# Shaping an antibody interface against an SH3 domain-containing protein

The surface this antibody Fv covers on its target, an SH3 domain-containing protein, consists mostly of beta strands, with adjoining loops and a little helix. It mixes aromatic and aliphatic side chains with acidic and basic ones.

Target sequence: MRDGYVARWQDREYDASPDGEQVRIYQPDPGDGFTEVRTGRYVRVVPVAEVDEVAYVRTTCSWKGEPFIVLAEHDGWLRVEYTGGRAPIAESLGLEPFDFGVYQGWAPANEVRDLREQRA

Starting design: VH: QVQLVQSGAEVKKPGSSVKVSCKASGYLFGKIVISWVRQAPGQGLEYLGYINIPFDETNYNEKFKGRVTITADKSTSTAYMELSSLRSEDTAVYYCARGELYSLSIGALDVWGQGTMVTVSS VL: DVVMTQSPLSLPVTLGQPASISCRSSQSLLDDDGTNLLNWFQQRPGQSPRRLIYKASNRSSGVPDRFSGSGSGTDFTLKISRVEAEDVGVYYCMQNLQRPHTFGQGTKLEIK

In silico complex, binder last:
């Protein structure tokens, strides 16, 4: 499951971090122009003009017939945020009020359906 | 360099509305979040809300719910904040600020507009 | 709402001396990845705010290295190792873990 920016540069997709007119792209292995930032993570700064696409990818799902965004995964549980916009339904599902109008909770991964990436 | 350029100062009467624009320079407008923050004269900063432009999603501070509308126009790289039913206590400088998406959190407002003074007086 | 409390609210300092500003949150600012979602901003007189520090300790591009951030959970500190005349202004912390995002009251730094 992904939640973050991606960038397409020179016919390859990378995890990315946009920064103004530049994009930081990441890969797990050494490469020309890449600098190690930690073990197994290398970064290269490229101009945004050289990048074919920058998009944000997040994961959505359905749980108990309602729509959610997946925030994290821990030991077969998904941290989810309700996107259906109906507070009484969120309350009936036992979701935690994280803030006004924002409901989050833990869903068992085996009860979740329609896991898909949303790309924009 | 990414810049945010806001519309000019406004003088409004109570009960009216104001719409402030925030034009972004830069390739990635459709991939960012624009937040709105205000500052009453001599006071601190107050967060109003944001628009998640890639997904066309908004979130508003409950204090302003029903009075604030935030929109974006990708074709002009411009975000808008409209505040309705104006009161004298809405007199403030209104700022737009850019953030990157970070899960469902908003990035930490790394670029700020110059501010738009809105004065509400009877 | 997460309450952010700064101290001191007024900080007179002698040029060339260190300065330290505290920010305390009403709840932990650690996200699920162990990242502190706490930021520091500087507002010079008559100017827009400028981000100094993000994720508690990361310095923004173009910010002098005399500025540093530290802390975790609920207690955070902004330090200026050697105050210069251009550092006059108001400093704000902000949490971006929970909505609405909230600011501290501000700390006004002045030269004695």

All structures and binding effects described here are computed rather than measured. Numbering runs sequentially along each chain. Antibody residues carry H: (heavy) or L: (light), and unprefixed residues belong to the target.

## 1. H:N52Y/H:L101P/H:S103R

The predicted outcome of H:N52Y/H:L101P/H:S103R is a large loss of binding relative to the starting design, which is kept. Originally, H:Asn52 grazes Arg58, H:Leu101 packs against Tyr5 and Tyr56, and backbone hydrogen bonds link H:Leu101 to Tyr5 and H:Ser103 to Tyr56. The variant cannot be placed reliably. Proline may distort this bonded stretch of CDR-H3, but its effect is not isolated.

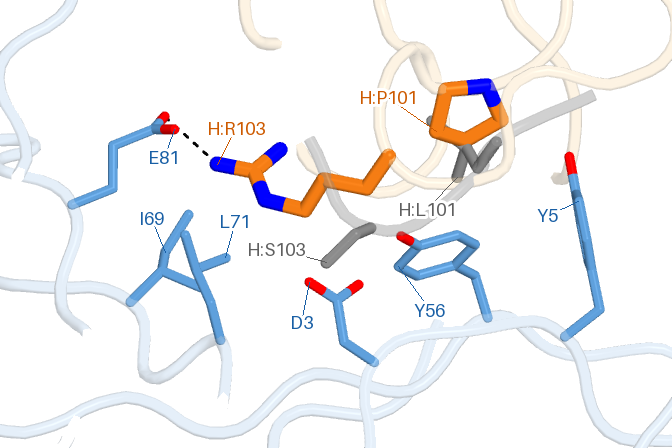
H:S103R and H:L101P near Asp3, Tyr5 and Tyr56, with old side chains gray, new ones orange and target residues blue. These views use one predicted model apiece and draw its polar contacts as dashes; a bond that most other predictions lack is treated as absent in the text.

## 2. H:S103H/H:L104M/L:R99H

Under H:S103H/H:L104M/L:R99H, predicted affinity holds about steady, and the starting design stays. H:His103 trades the backbone bond to Tyr56 for packing on Asp3, while H:Met104 meets Phe98 instead of Leu71. In CDR-L3, L:His99 rests on Asp99, giving up arginine's Glu81 salt bridge and Val102 contact. Gains and losses may roughly cancel.

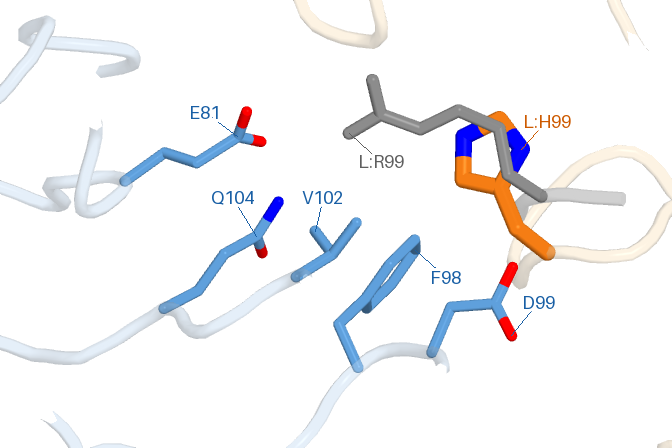
L:R99H with Glu81, Asp99 and Val102.

## 3. H:K31D/H:N59F/H:L104V

Carrying H:K31D/H:N59F/H:L104V, the antibody is predicted to bind far worse than the starting design. H:Lys31 in CDR-H1 normally makes backbone hydrogen bonds with Tyr5 and Val54 and packs against Val54 and Ala120. H:Asn59 skims Val102, and H:Leu104 lies on Leu71. No dependable pose emerges. Aspartate may be too short and polar to replace lysine's packing, though any of the edits could be responsible.

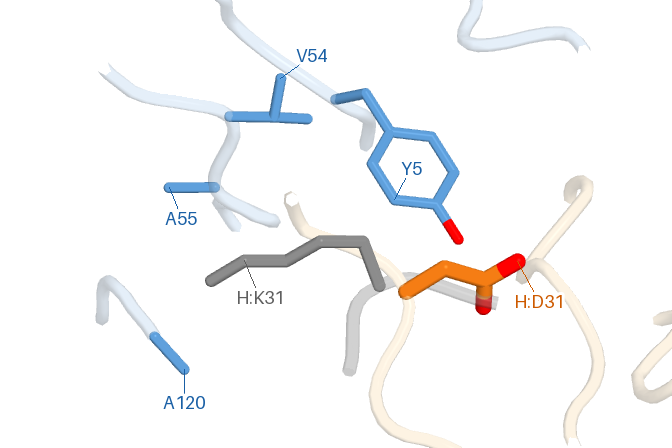
H:K31D with Tyr5, Val54 and Ala120.

## 4. H:K31Y/H:L104Y/L:R99S

The computed result of H:K31Y/H:L104Y/L:R99S is a steep loss, leaving the starting design in place. The new contacts are uncertain. Tyrosine rings might crowd the sites beside Val54 and Leu71, and serine cannot reproduce the salt bridge from L:Arg99 to Glu81. Round 2 loses that bridge without a net penalty, so it is unlikely to be the whole explanation.

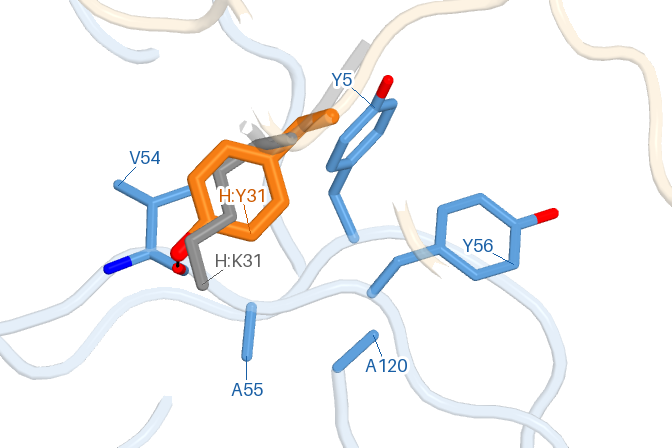
H:K31Y with Tyr5, Val54, Tyr56 and Ala120.

## 5. H:F55D

Under H:F55D, modelled affinity drops sharply, and the edit is discarded. H:Phe55 in CDR-H2 packs among Tyr56, Arg58, Gln118 and Ala120. Aspartate could in principle pair with Arg58, but the variant has no trustworthy pose. The ring's broad nonpolar face probably matters more here than a complementary charge.

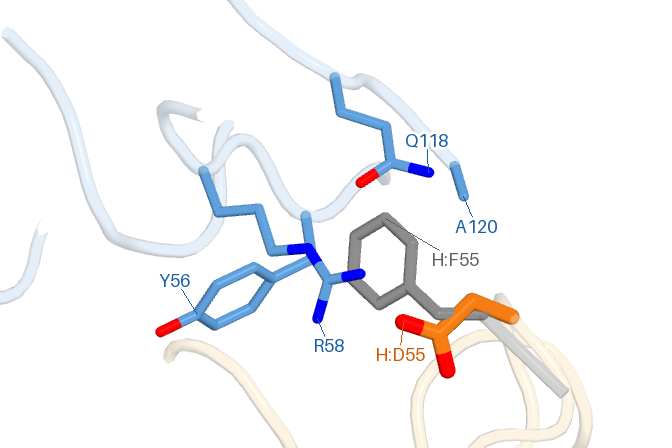
H:F55D laid onto the earlier pose, with Tyr56, Arg58, Gln118 and Ala120.

## 6. H:S103K

With H:S103K, the antibody is greatly improved in predicted binding and becomes the best design so far. Lysine keeps serine's backbone bond to Tyr56, adds packing and a backbone bond with Asp3, and hydrogen-bonds to the Leu71 backbone. Elsewhere, L:Asp32 comes to rest on Arg79. Lysine's length and terminal amine likely let it reach partners that serine cannot.

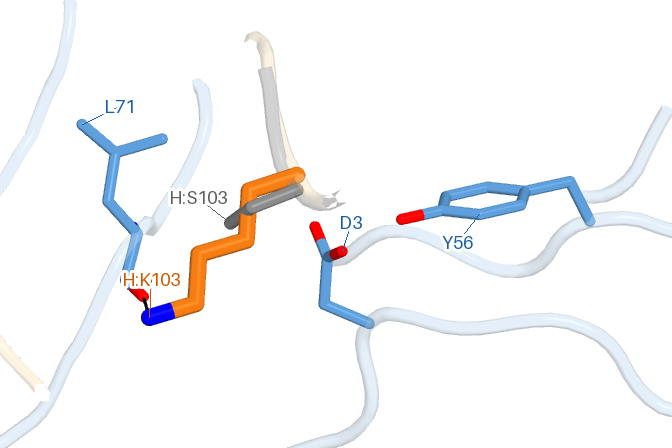
H:S103K with Asp3, Tyr56 and Leu71.

## 7. H:L28I/H:L101Y/L:R99Y

The expected effect of H:L28I/H:L101Y/L:R99Y is a large loss against the round 6 design. There, H:Leu28 packs against Val48 and Val54, H:Leu101 lies on Tyr5 and Tyr56, and L:Arg99 forms salt bridges with Glu81 and Asp99. The variant's placement is unresolved. Reshaping both leucine contacts while removing a favorable charge may be too disruptive.

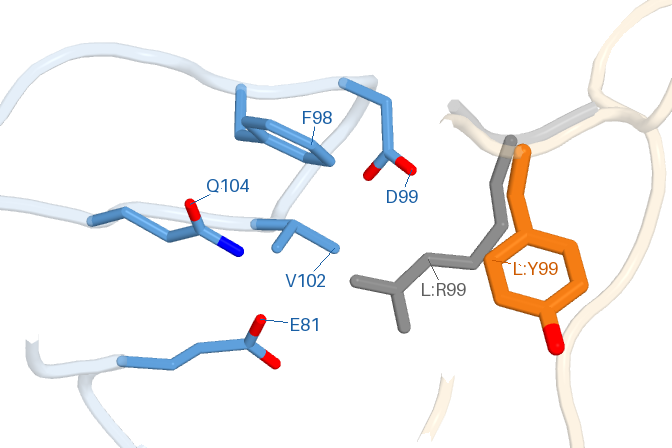
L:R99Y laid onto the earlier pose, with Glu81, Asp99 and Val102.

## 8. H:K103T/H:L104W/L:D33I

Under H:K103T/H:L104W/L:D33I, predicted affinity falls far below that of the round 6 design. With no reliable pose, the causes can only be inferred. Threonine lacks lysine's reach toward Asp3 and Leu71, and tryptophan may not fit where H:Leu104 meets Ile69, Leu71 and Glu81. L:Asp33 in CDR-L1 only brushes Leu71 and Ala72 beforehand.

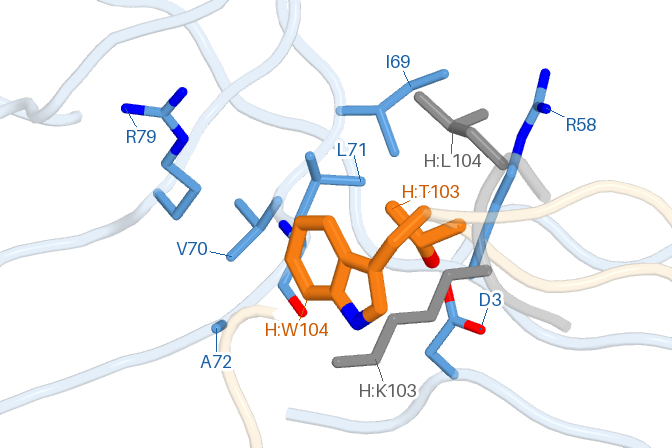
H:L104W and H:K103T laid onto the earlier pose, with Asp3, Ile69 and Leu71.

## 9. H:F55Y/L:D33R/L:R99I

Carrying H:F55Y/L:D33R/L:R99I, the antibody is severely impaired in modelled binding, so the round 6 design stays. The complex is too uncertain to read. Tyrosine adds a hydroxyl to the ring beside Tyr56 and Arg58, arginine reverses a charge near Leu71, and isoleucine cannot form salt bridges with Glu81 or Asp99. Their effects cannot be separated.

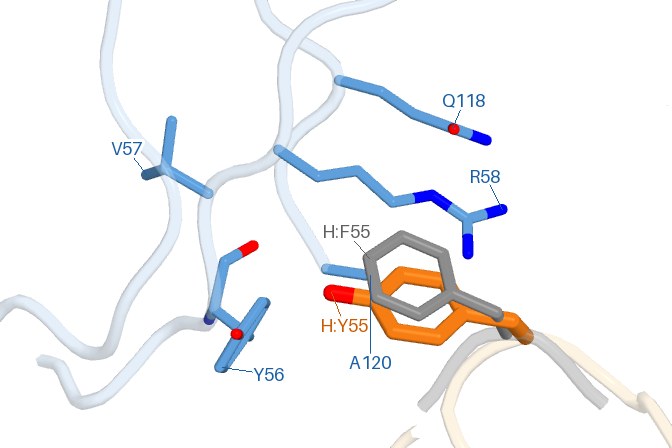
H:F55Y laid onto the earlier pose, with Tyr56, Arg58, Gln118 and Ala120.

## 10. H:F55S

The predicted outcome of H:F55S is a large loss, and phenylalanine is retained. Serine is too small to span the patch from Tyr56 to Ala120, and no convincing pose forms. Since a neutral residue fares as poorly as aspartate, the missing ring is the likeliest shared cause.

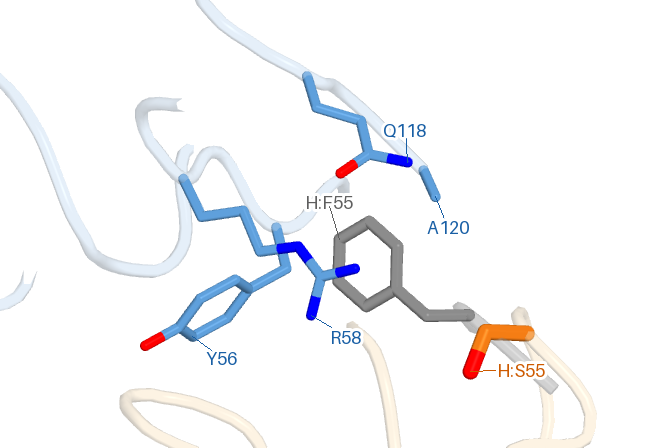
H:F55S laid onto the earlier pose, with Tyr56, Arg58, Gln118 and Ala120.

## 11. H:I32F

Under H:I32F, computed affinity goes up, and the edit joins H:S103K in the best design so far. Where isoleucine hardly reaches Tyr5, phenylalanine packs against Pro18. H:Tyr27 shifts from Val48 to Gly20, while H:Val2 loses Gly20 and H:Lys31 loses Ala120. Aromatic rings sit well against proline, which plausibly outweighs those losses.

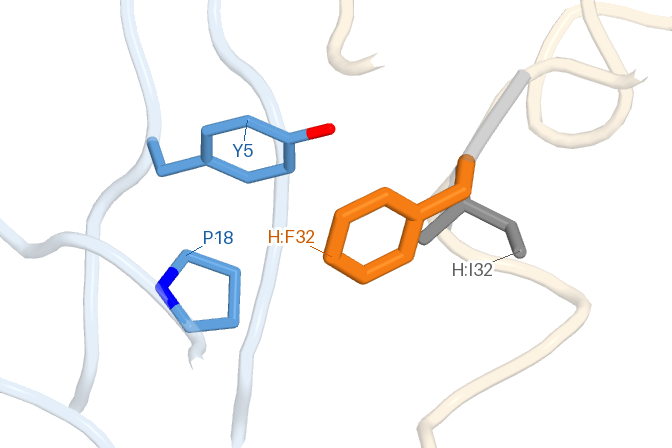
H:I32F with Tyr5 and Pro18.

## 12. H:L28K

With H:L28K, the antibody is predicted to bind much more weakly than the round 11 design. Leucine's packing against Val48 and Val54 gives way to a glancing contact with Asp52, and H:Tyr27 leaves Gly20. The valines appear to need a nonpolar partner, and the nearby acid does not seem to compensate.

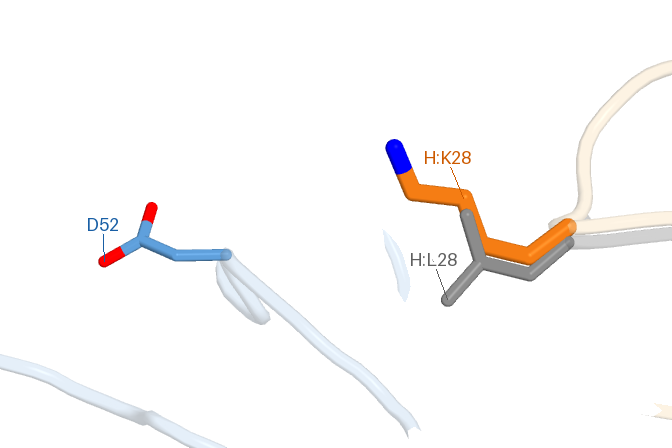
H:L28K beside Asp52, with the old binder laid onto the new pose.

## 13. H:Y102F

The modelled result of H:Y102F is essentially no change, so the round 11 design stays. Either ring at this CDR-H3 position makes only marginal contact with Asp3 and Tyr56, suggesting that the hydroxyl contributes little.

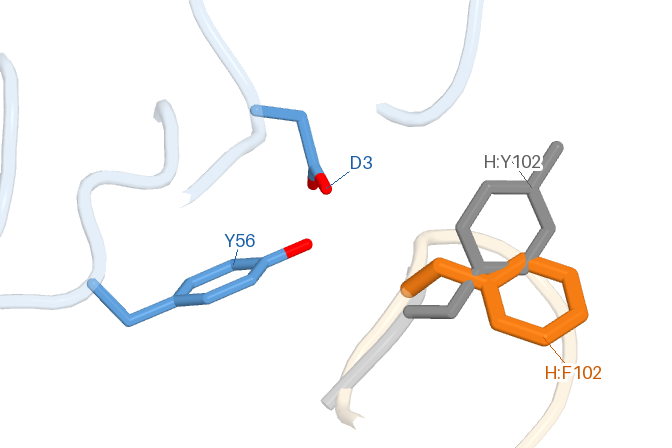
H:Y102F with Asp3 and Tyr56.

## 14. H:Y102I/H:L104G/L:Q98K

Under H:Y102I/H:L104G/L:Q98K, predicted affinity rises, and all three edits are carried forward. H:Ile102 remains peripheral, H:Gly104 gives up packing against Leu71 and Glu81, and L:Lys98 keeps Phe98 but loses Asp99. H:Lys103 gains packing on Leu71 while losing its backbone bond to Asp3, and L:Asp32 loses its contacts with His74 and Arg79.

These changes, mostly losses, do not explain the gain. Glycine may let the loop settle, or L:Lys98 may suit its acidic surroundings, but neither is tested alone.

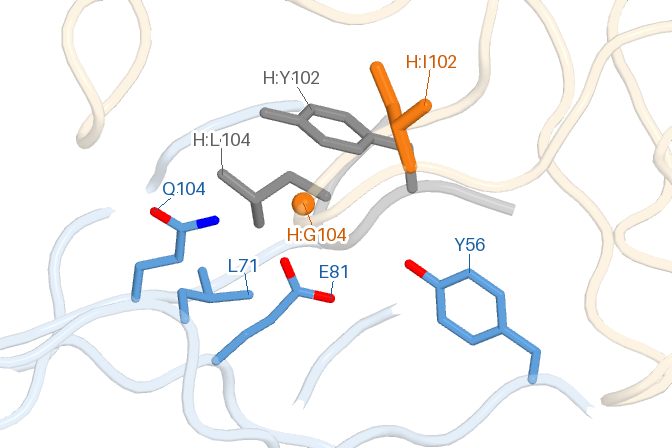
H:L104G and H:Y102I with Tyr56, Leu71 and Glu81.

## 15. H:E100Y/H:K103N/L:K98E

Carrying H:E100Y/H:K103N/L:K98E, the antibody is expected to bind far worse than the round 14 design. H:Tyr100 loses glutamate's packing on Tyr5 and finds no stable partner. H:Asn103 merely skims Asp3, Tyr56 and Leu71, which lysine engages directly. L:Glu98 still lies against Phe98, but the salt bridge from L:Arg99 to Asp99 disappears. Shorter reach at H:103 and a new negative charge near Asp99 may both contribute.

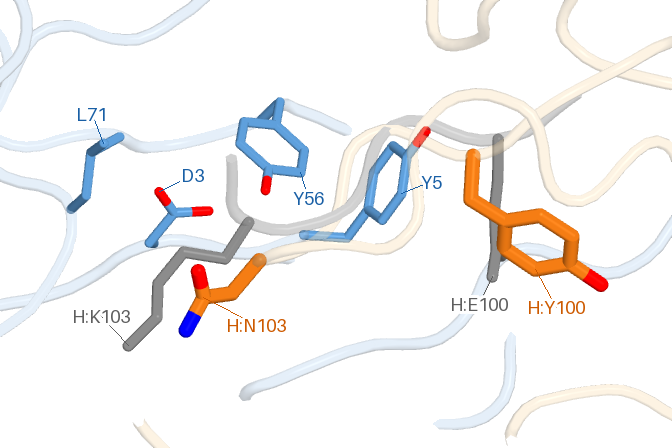
H:K103N and H:E100Y with Asp3, Tyr5, Tyr56 and Leu71.

## What the target wants from a binder

The best design overall comes from round 14. It carries H:I32F/H:Y102I/H:S103K/H:L104G/L:Q98K, has a confidently modelled interface and is predicted to bind far better than the start.

Final design: VH: QVQLVQSGAEVKKPGSSVKVSCKASGYLFGKFVISWVRQAPGQGLEYLGYINIPFDETNYNEKFKGRVTITADKSTSTAYMELSSLRSEDTAVYYCARGELIKGSIGALDVWGQGTMVTVSS VL: DVVMTQSPLSLPVTLGQPASISCRSSQSLLDDDGTNLLNWFQQRPGQSPRRLIYKASNRSSGVPDRFSGSGSGTDFTLKISRVEAEDVGVYYCMQNLKRPHTFGQGTKLEIK

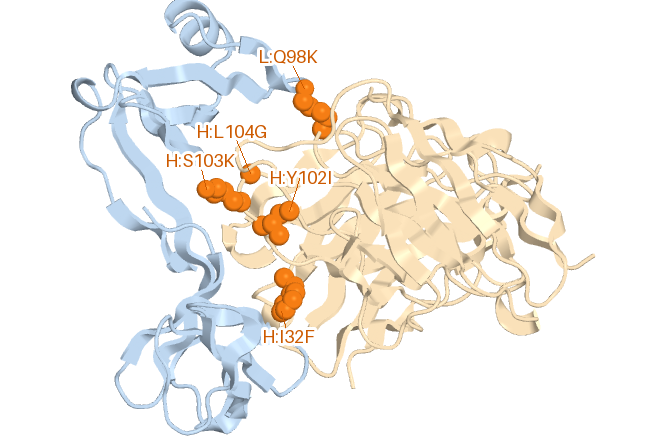
The whole final complex, with the target pale blue, the binder pale orange and side chains that differ from the start as orange spheres.

The predictions favor nonpolar packing from the heavy chain: leucine at H:28 against Val48 and Val54, phenylalanine at H:32 against Pro18, and phenylalanine at H:55 among Tyr56, Arg58, Gln118 and Ala120. At H:103 they favor lysine, which is long enough to engage Asp3 and Leu71. Single edits support each of these choices.

The modelled contacts also favor keeping H:Lys31, H:Glu100 and H:Leu101 around Tyr5, H:Glu57 opposite Arg58, and L:Arg99 opposite Glu81 and Asp99, though none is tested alone. H:102 appears tolerant, while glycine at H:104 and lysine at L:98 are supported only in combination.

The clearest things to avoid are small polar residues at H:55 and lysine at H:28. More tentatively, the predictions disfavor short side chains at H:103, bulky aromatics at H:104, and replacing H:Lys31 or H:Leu101.